The target is a NERD domain-containing protein.

Target sequence: MNAFEDIVALYLEENGYWVRQHVKVHNITKEDKVILERPSLPTPEIDIVAYEVSSNTLVLVEVKSLLDSYGVHYYAVSGSGNSNSDKADARKYRLFNDDGFRKIITERLREEYLGAGLINAETSISYALVAGNIATTWDEEKLKEYFKLKEWRLILPEDIRKGIRELAKKGWEDSVVVMTAKLVKEVKPL

Starting minibinder sequence: MSEEILEFILVVQFLAETFEDEVGEEFSEEAVKQLVIEIAEHQGKDLSEEEIEEIVKEVLKRMKQ

Computed backbone of the complex, before any changes:
């Protein structure tokens, strides 16, 4: 169970998406594994698959945990780093830096969802990265530029914080938020 | 400390800091404890009283850094 991923799923649901978590991509063929040069590729799993009805868009979402103390960094996500460390980290972000991997995953998921009636032939597929931490301000700036160029979504920790605060302001009726705020004021020493 | 518990601590910290910004006041130990209890219940976690106290202590320590 990934606690941060659950928060992200709530955020997406409150912002106009239907979500599924821990989505396996079935039907990766032997031929797919050869093209990817990965004959032992395990069944791929997408952290969140989010469907936005208003735009008929299916978004494949990768969630990077708050546990990543170094943080999400540009050279890994873009696959443009030359060091052995950057190349090793880049394997964690194949959805964003490996065109072959992304195309295969997307096509197999599209086939499955189209066949099951979950999307239609007109449904667009796009990608999102949710970062629990970003390594540096420079990385954040480069990642924004990269995702804008690709027309993909980048969701930063502050974006999630703003979403949570907006839910609280709209009178989000879950008593946890309101009760916690009241307890802060009541327990403070006089 | 397991990775699962550490991630839970980081999520509670993330939410508590977000709510402190909204409220404009620091959260007390009791407010953080209530947040831990409510989030754990929402996620179906079965935490002992001792585990809850340890988590609260760690969250408060991290929020003061």
């Amino acid at each position: 169970m990934n606690a941060f991923e659950d928060i992200v799923a709530l955020y997406l649901e409150e912002n106009g998406y239907w979500v599924r978590q821990h989505v396996k991509v079935h039907n990766i063929t032997k031929e797919d594994k050869v093209i990817l040069e990965r004959p032992s590729l395990p069944t791929p799993e997408i952290d969140i698959v989010a469907y936005e009805v208003s735009s008929n868009t299916l978004v494949l979402v990768e969630v990077k945990s708050l546990l990543d103390s170094y943080g999400v960094h540009y050279y890994a996500v873009s696959g443009s780093g030359n060091s052995n460390s950057d190349k090793a980290d880049a394997r964690k972000y194949r959805l964003f830096n490996d065109d072959g991997f992304r195309k295969i995953i997307t096509e197999r998921l599209r086939e499955e969802y189209l066949g099951a009636g979950l999307i239609n032939a007109e449904t667009s597929i796009s990608y999102a990265l949710v970062a629990g931490n970003i390594a540096t301000t420079w990385d954040e700036e480069k990642l924004k530029e990269y995702f804008k160029l690709k027309e993909w979504r980048l969701i930063l920790p502050e974006d999630i914080r703003k979403g949570i605060r907006e839910l609280a302001k709209k009178g989000w009726e879950d008593s946890v938020v309101v009760m916690t705020a009241k307890l802060v004021k009541e327990v403070k020493p006089l | 400390m397991s990775e699962e518990i550490l991630e839970f601590i980081l999520v509670v910290q993330f939410l508590a800091e977000t709510f402190e910004d909204e409220v404009g006041e620091e959260f007390s130990e009791e407010a953080v404890k209530q947040l831990v209890i409510e989030i754990a219940e929402h996620q179906g976690k079965d935490l002992s009283e001792e585990e809850i106290e340890e988590i609260v202590k760690e969250v408060l320590k991290r929020m003061k850094q």

All structures and binding outcomes described here are predicted by computation, and none comes from an assay.

The first mutant swaps Glu25 to Ala, in the loop after the binder's first helix, and is predicted to be harmless. The glutamate lies against the target's Lys188, whereas the alanine touches the target's Val187, and a few neighboring contacts rearrange. Any attraction between the opposite charges apparently adds little, and the starting sequence remains the working design.

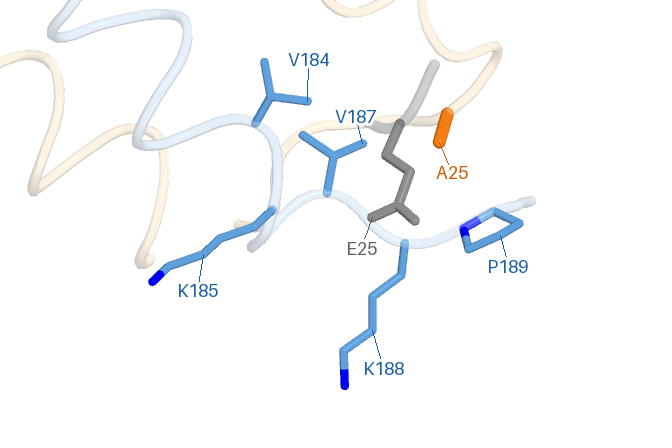
Glu25 to Ala near the target's Val187 and Lys188, with the old side chain in gray, the new one in orange and target residues in blue. Each close-up shows one of several predicted models, with close polar atoms joined by dashes; a bond that most other predictions lack is treated as absent in the text.

Glu38 to Lys in the binder's second helix, together with Ile55 to Val in the third, leaves predicted affinity about level. Glu38 has no stable contact with the target, while the lysine reaches the target's Leu183. Position 55 makes no lasting contact with either side chain. The added contact and the reversed charge bring no evident benefit in this pairing, and neither swap is kept.

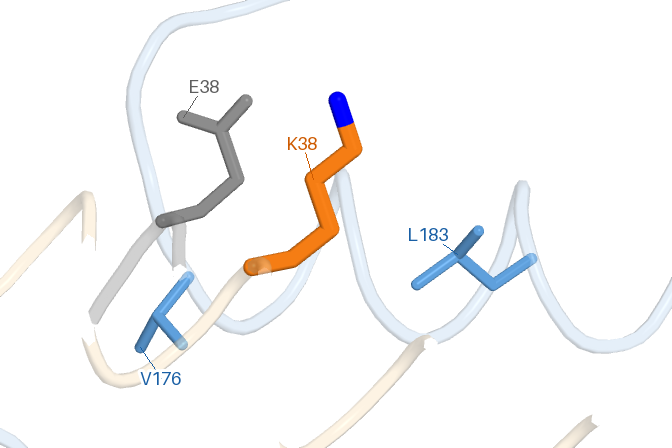
Glu38 to Lys, with the target's Val176 and Leu183.

With Val11 to Thr, in the first helix, predicted affinity rises. Valine rests against the target's Ala3 and Phe4. Threonine keeps the Ala3 contact and forms a hydrogen bond to the backbone of Phe4. The two side chains have nearly the same shape, but threonine carries a hydroxyl in place of one methyl. Backbone groups in the first turn of a helix, where these target residues sit, often lack partners, so the hydroxyl probably satisfies one without needing extra room. This mutant becomes the working design.

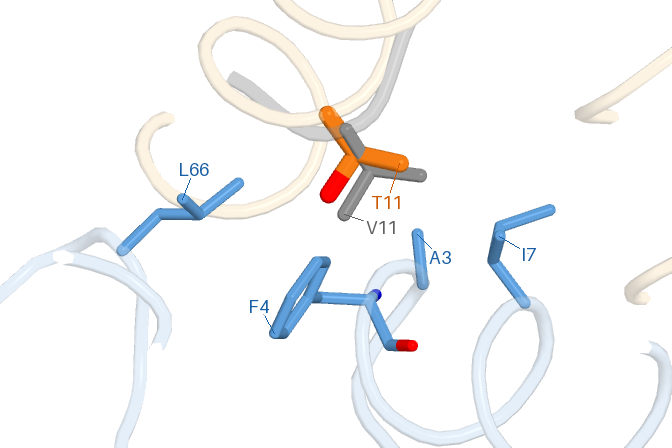
Val11 to Thr, with the target's Ala3, Phe4, Ile7 and Leu66.

Swapping Phe19 to Tyr, farther along the same helix, makes no real difference to predicted affinity. Both rings lie against the target's Ile164, Thr180 and Ala181. Tyrosine also reaches Val184 and hydrogen bonds to the backbone of Ala181. A hydroxyl must shed water to enter an interface, and here the new bond may only repay that cost. The working design keeps Phe19.

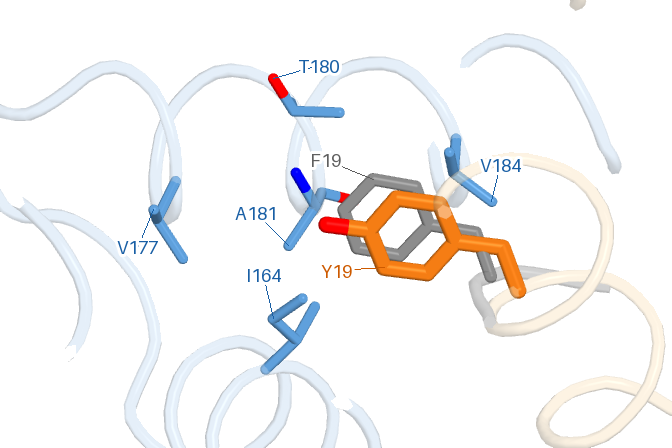
Phe19 to Tyr, with the target's Ile164, Thr180, Ala181 and Val184.

Leu6 to Lys, near the start of the first helix, is predicted to be neutral. Lysine leans on the target's Leu67 just as leucine does. Its hydrocarbon stem can plausibly supply that contact while the charged tip stays in water, as often happens at the rim of an interface. The swap is not adopted.

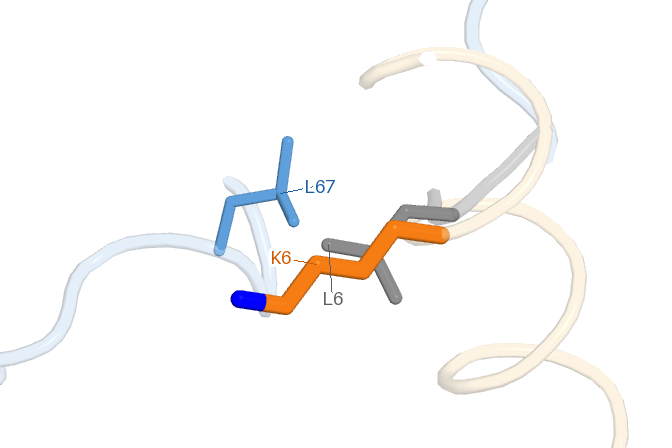
Leu6 to Lys, with the target's Leu67.

One turn along the helix, Leu10 to Ile is predicted to be harmful. The binder's leucine nestles against Leu66 and Leu67 in a target loop, but the isoleucine mutant cannot be placed on the target with confidence, so its contacts are unknown. Isoleucine is just as large and hydrophobic, yet it branches closer to the backbone. The result suggests that this site depends on shape, and Leu10 stays.

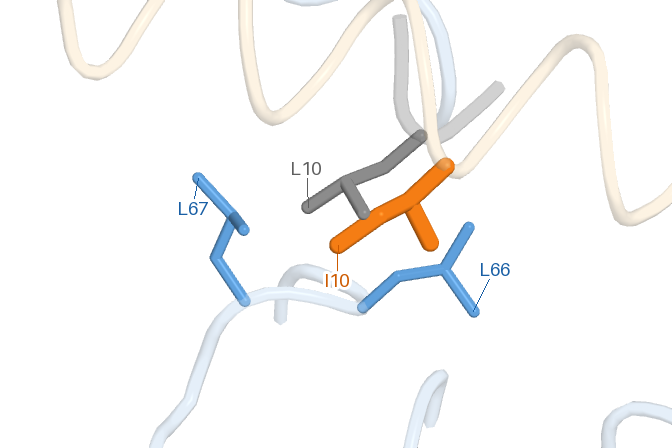
Leu10 to Ile, with the target's Leu66 and Leu67.

When the first helix takes the swap Phe14 to Val, predicted affinity falls sharply. The phenylalanine touches the target's Phe4, Leu66, Pro157, Ile160 and Arg161, and its backbone hydrogen bonds to Arg161. The mutant yields no reliable model of the complex. Valine is probably too short to fill this largely hydrophobic pocket, where the ring seems to act as an anchor. The working design retains Phe14.

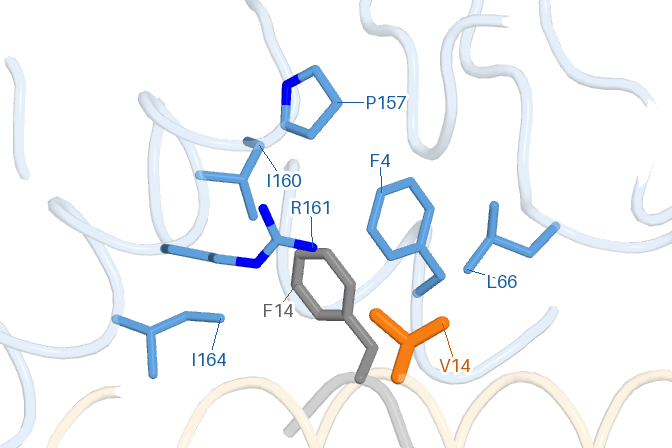
Phe14 to Val, with the target's Phe4, Leu66, Pro157, Ile160 and Arg161.

The next mutant combines Glu17 to Val in the first helix with Glu29 to Gln in the second, and predicted affinity holds steady. Position 17 only grazes the target's Arg161, before and after, and position 29 has no consistent contact in either form. The binder's Phe19 slips off the target's Thr180 with no apparent penalty. Both negative charges seem dispensable, but the pair is not carried forward.

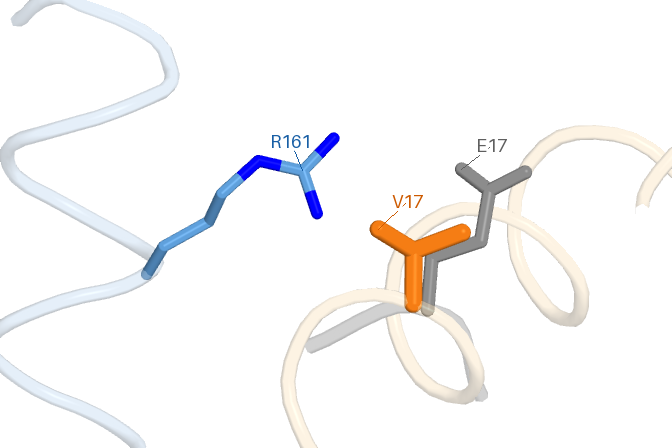
Glu17 to Val, with the target's Arg161.

Predicted affinity falls with Glu7 to Ala, in the first helix. The glutamate sits against the target's Asn2, Ala3 and Leu67 and hydrogen bonds to the backbone of Ala3 and Phe4. How the alanine mutant would dock is uncertain. A likely explanation is that glutamate caps the start of the target's helix by accepting hydrogen bonds from exposed backbone amides, which a methyl group cannot do. Glu7 remains in place.

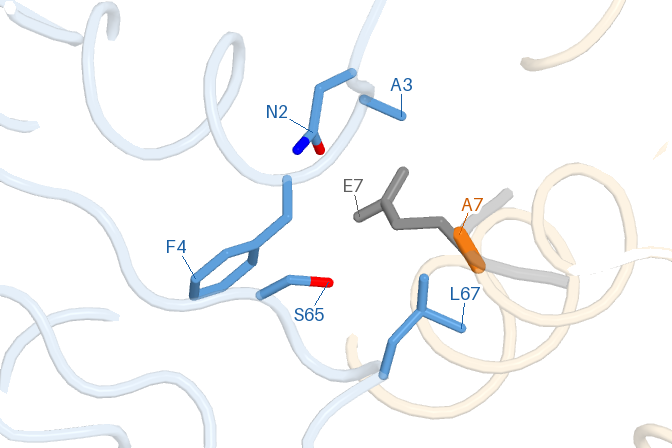
Glu7 to Ala, with the target's Asn2, Ala3, Phe4 and Leu67.

Ala31 to Glu, in the second helix, is predicted to be harmless. Alanine just brushes the target's Val187, and glutamate finds no regular partner on the target. The position seems peripheral enough for a larger, charged side chain to point into water. The working design is unchanged.

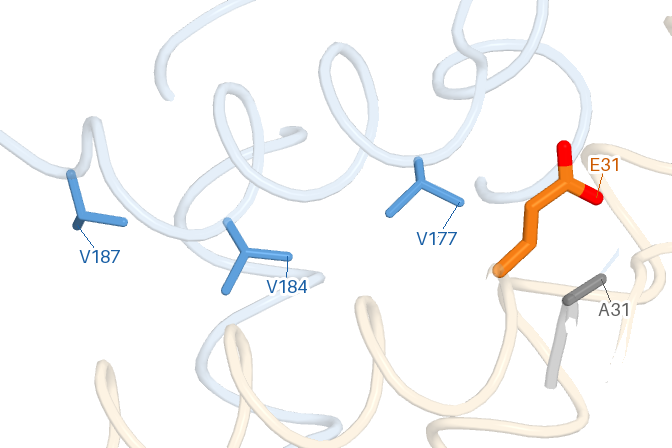
Ala31 to Glu, with the target's Val177, Val184 and Val187.

For Lys45 to Arg, in the loop after the second helix, predicted affinity rises sharply. Lysine has no settled contact with the target, but arginine lies against the target's Met1. The binder's Gln43 now touches Met1 as well, and its Thr11 gains packing against the target's Phe4, while its His42 loses touch with the target's Val176. Since the charge is the same, arginine's longer reach and flat guanidinium group may be what helps to hold the end of the target chain. These modest contact changes do not fully explain so large a gain. Arg45 joins Thr11 in the working design.

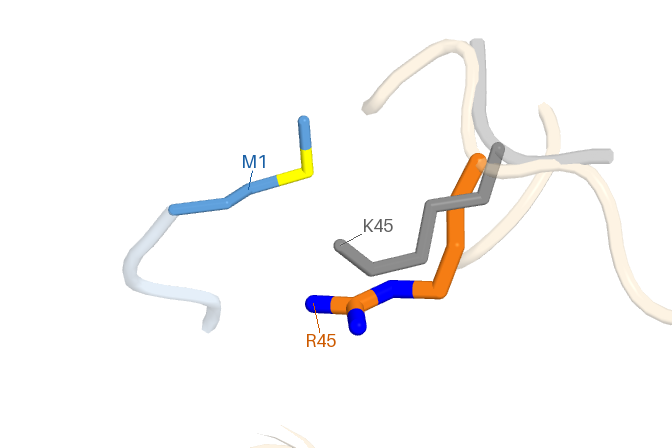
Lys45 to Arg, with the target's Met1.

Swapping Glu38 to Met, in the second helix, has no appreciable effect on predicted affinity. In the current complex, glutamate skims the target's Val178 and Lys182, whereas methionine settles against Val176, Met179 and Thr180. The binder's Thr11 meanwhile loses its packing on the target's Phe4. As in the mutant with lysine at this position, more contact does not bring better predicted binding, and methionine is passed over.

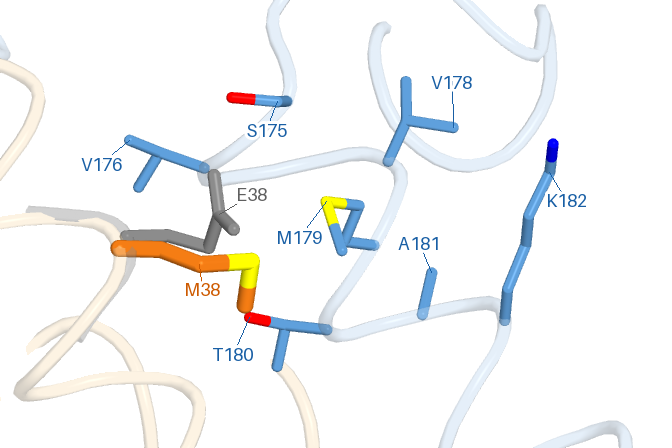
Glu38 to Met, with the target's Val176, Val178, Met179, Thr180 and Lys182.

Phe19 to Glu, in the first helix, is predicted to be harmful. The ring now covers the target's Ile164 and Val177, but glutamate touches only Ala181. The damage seems to spread, since the binder's Thr11 and Phe14 lose their packing on the target's Phe4 and Leu66, respectively. Given that tyrosine is tolerated, this hydrophobic patch probably accepts a polar tip on a ring but is poorly served by a smaller, charged side chain. Phe19 is retained.

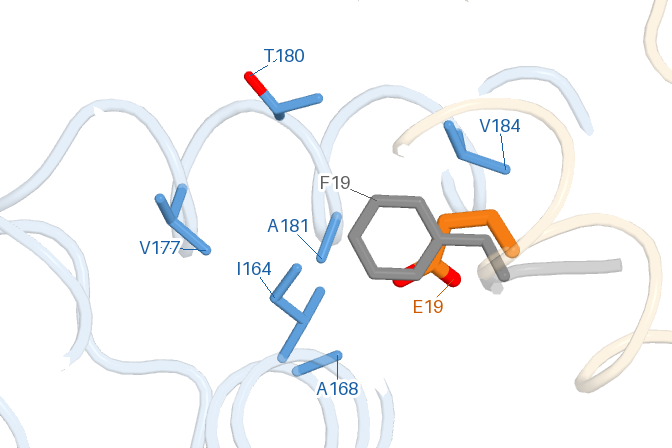
Phe19 to Glu, with the target's Ile164, Val177 and Ala181.

A mutant pairing Glu38 to Gly with His42 to Phe, both in the second helix, is predicted to be helpful. Histidine touches only the target's Leu10, whereas phenylalanine spreads across the target's Asp6, Ile7, Leu10 and Val177. Position 38 stays marginal, with glycine just reaching the target's Val176 and Thr180, and the binder's Phe14 loses contact with the target's Leu66. A larger, less polar ring plausibly suits the mostly hydrophobic surface facing position 42, and glycine may make room for it. Neither swap is tested alone, however, so the gain belongs to the pair. Both enter the working design.

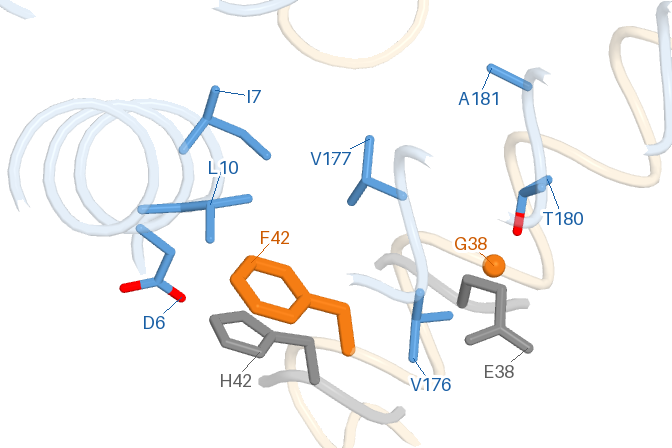
His42 to Phe and Glu38 to Gly, with the target's Asp6, Ile7, Leu10, Val176, Val177 and Thr180.

Combining Phe14 to Leu in the first helix with Gln43 to Leu in the second makes predicted affinity fall steeply. Before the swaps, Phe14 occupies its pocket among the target's Phe4, Pro157, Ile160 and Arg161, while Gln43 rests on the target's Met1 and Ala3 and hydrogen bonds to its Asp6. No trustworthy arrangement emerges for the mutant. Leucine offers neither the broad ring of one residue nor the polar amide of the other. The earlier valine result makes position 14 a suspect, but the two losses cannot be separated, and both swaps are discarded.

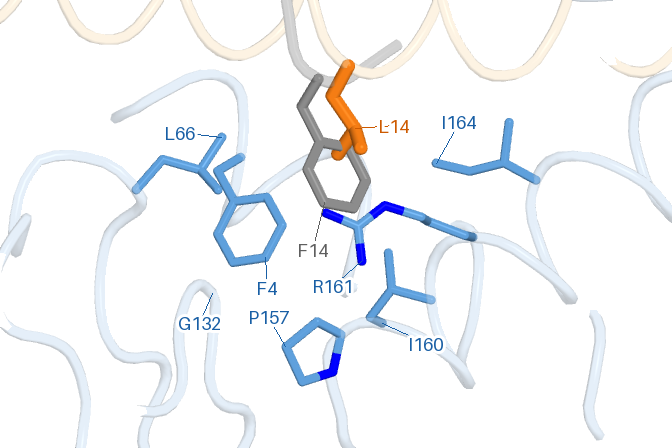
Phe14 to Leu, with the target's Phe4, Pro157, Ile160 and Arg161.

With Glu7 to Asn in the first helix and Phe27 to Leu in the following loop, predicted affinity stays much the same. Asparagine gives up glutamate's packing on the target's Asn2 and Ala3, but keeps the Leu67 contact and the hydrogen bonds to the backbone of Ala3 and Phe4. Leucine meets the target's Val184, as phenylalanine does. The binder's Glu4 also picks up packing and a backbone hydrogen bond with the target's Met1, and its Phe8 reaches the target's Ala3. Set beside the alanine mutant, this suggests that position 7 needs hydrogen bonding more than charge, although the other changes could be compensating. The working design takes neither swap.

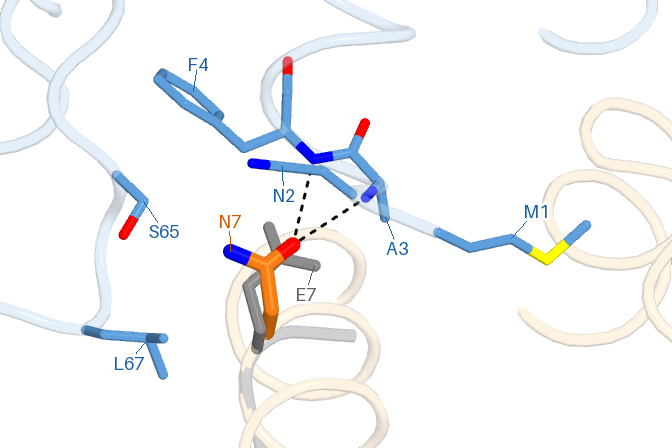
Glu7 to Asn, with the target's Met1, Asn2, Ala3, Phe4 and Leu67.

The best design overall carries Val11 to Thr, Lys45 to Arg, Glu38 to Gly and His42 to Phe. Its predicted affinity is far higher than that of the starting sequence, and its interface is modelled with confidence.

Final sequence: MSEEILEFILTVQFLAETFEDEVGEEFSEEAVKQLVIGIAEFQGRDLSEEEIEEIVKEVLKRMKQ

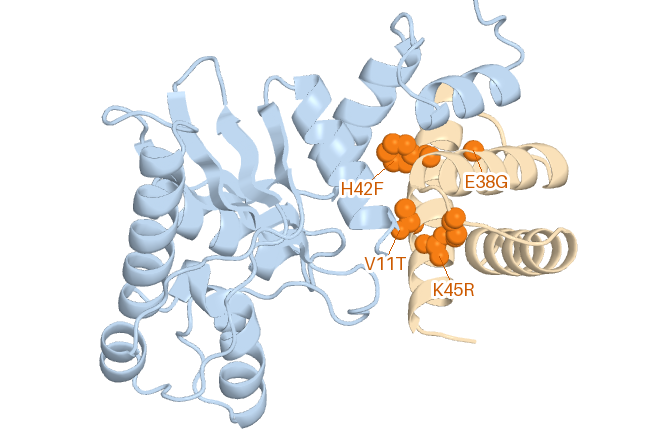
The whole final complex, with the target in pale blue, the binder in pale orange and the side chains that differ from the start as orange spheres.

Against this target, the predictions favor a binder whose first helix presents well-fitted hydrophobic side chains: leucine at position 10 for the target's Leu66 and Leu67, phenylalanine at 14 for the pocket around Phe4, Pro157, Ile160 and Arg161, and phenylalanine or tyrosine at 19 for Ile164 and Ala181. The backbone at the start of the target's first helix calls for hydrogen-bonding partners, namely threonine at binder position 11 and glutamate, or perhaps asparagine, at 7. Arginine at binder position 45 is favored beside the target's Met1, as is phenylalanine at 42, paired with glycine at 38, over the target's Ile7, Leu10 and Val177.

Binder positions 6, 17, 25, 27, 29, 31 and 55 tolerate the swaps tried, and extra contact from position 38 brings no predicted gain. The predictions argue against isoleucine at 10, a small side chain at 14, a negative charge at 19 and the loss of hydrogen bonding at 7, as well as against putting leucine at both 14 and 43.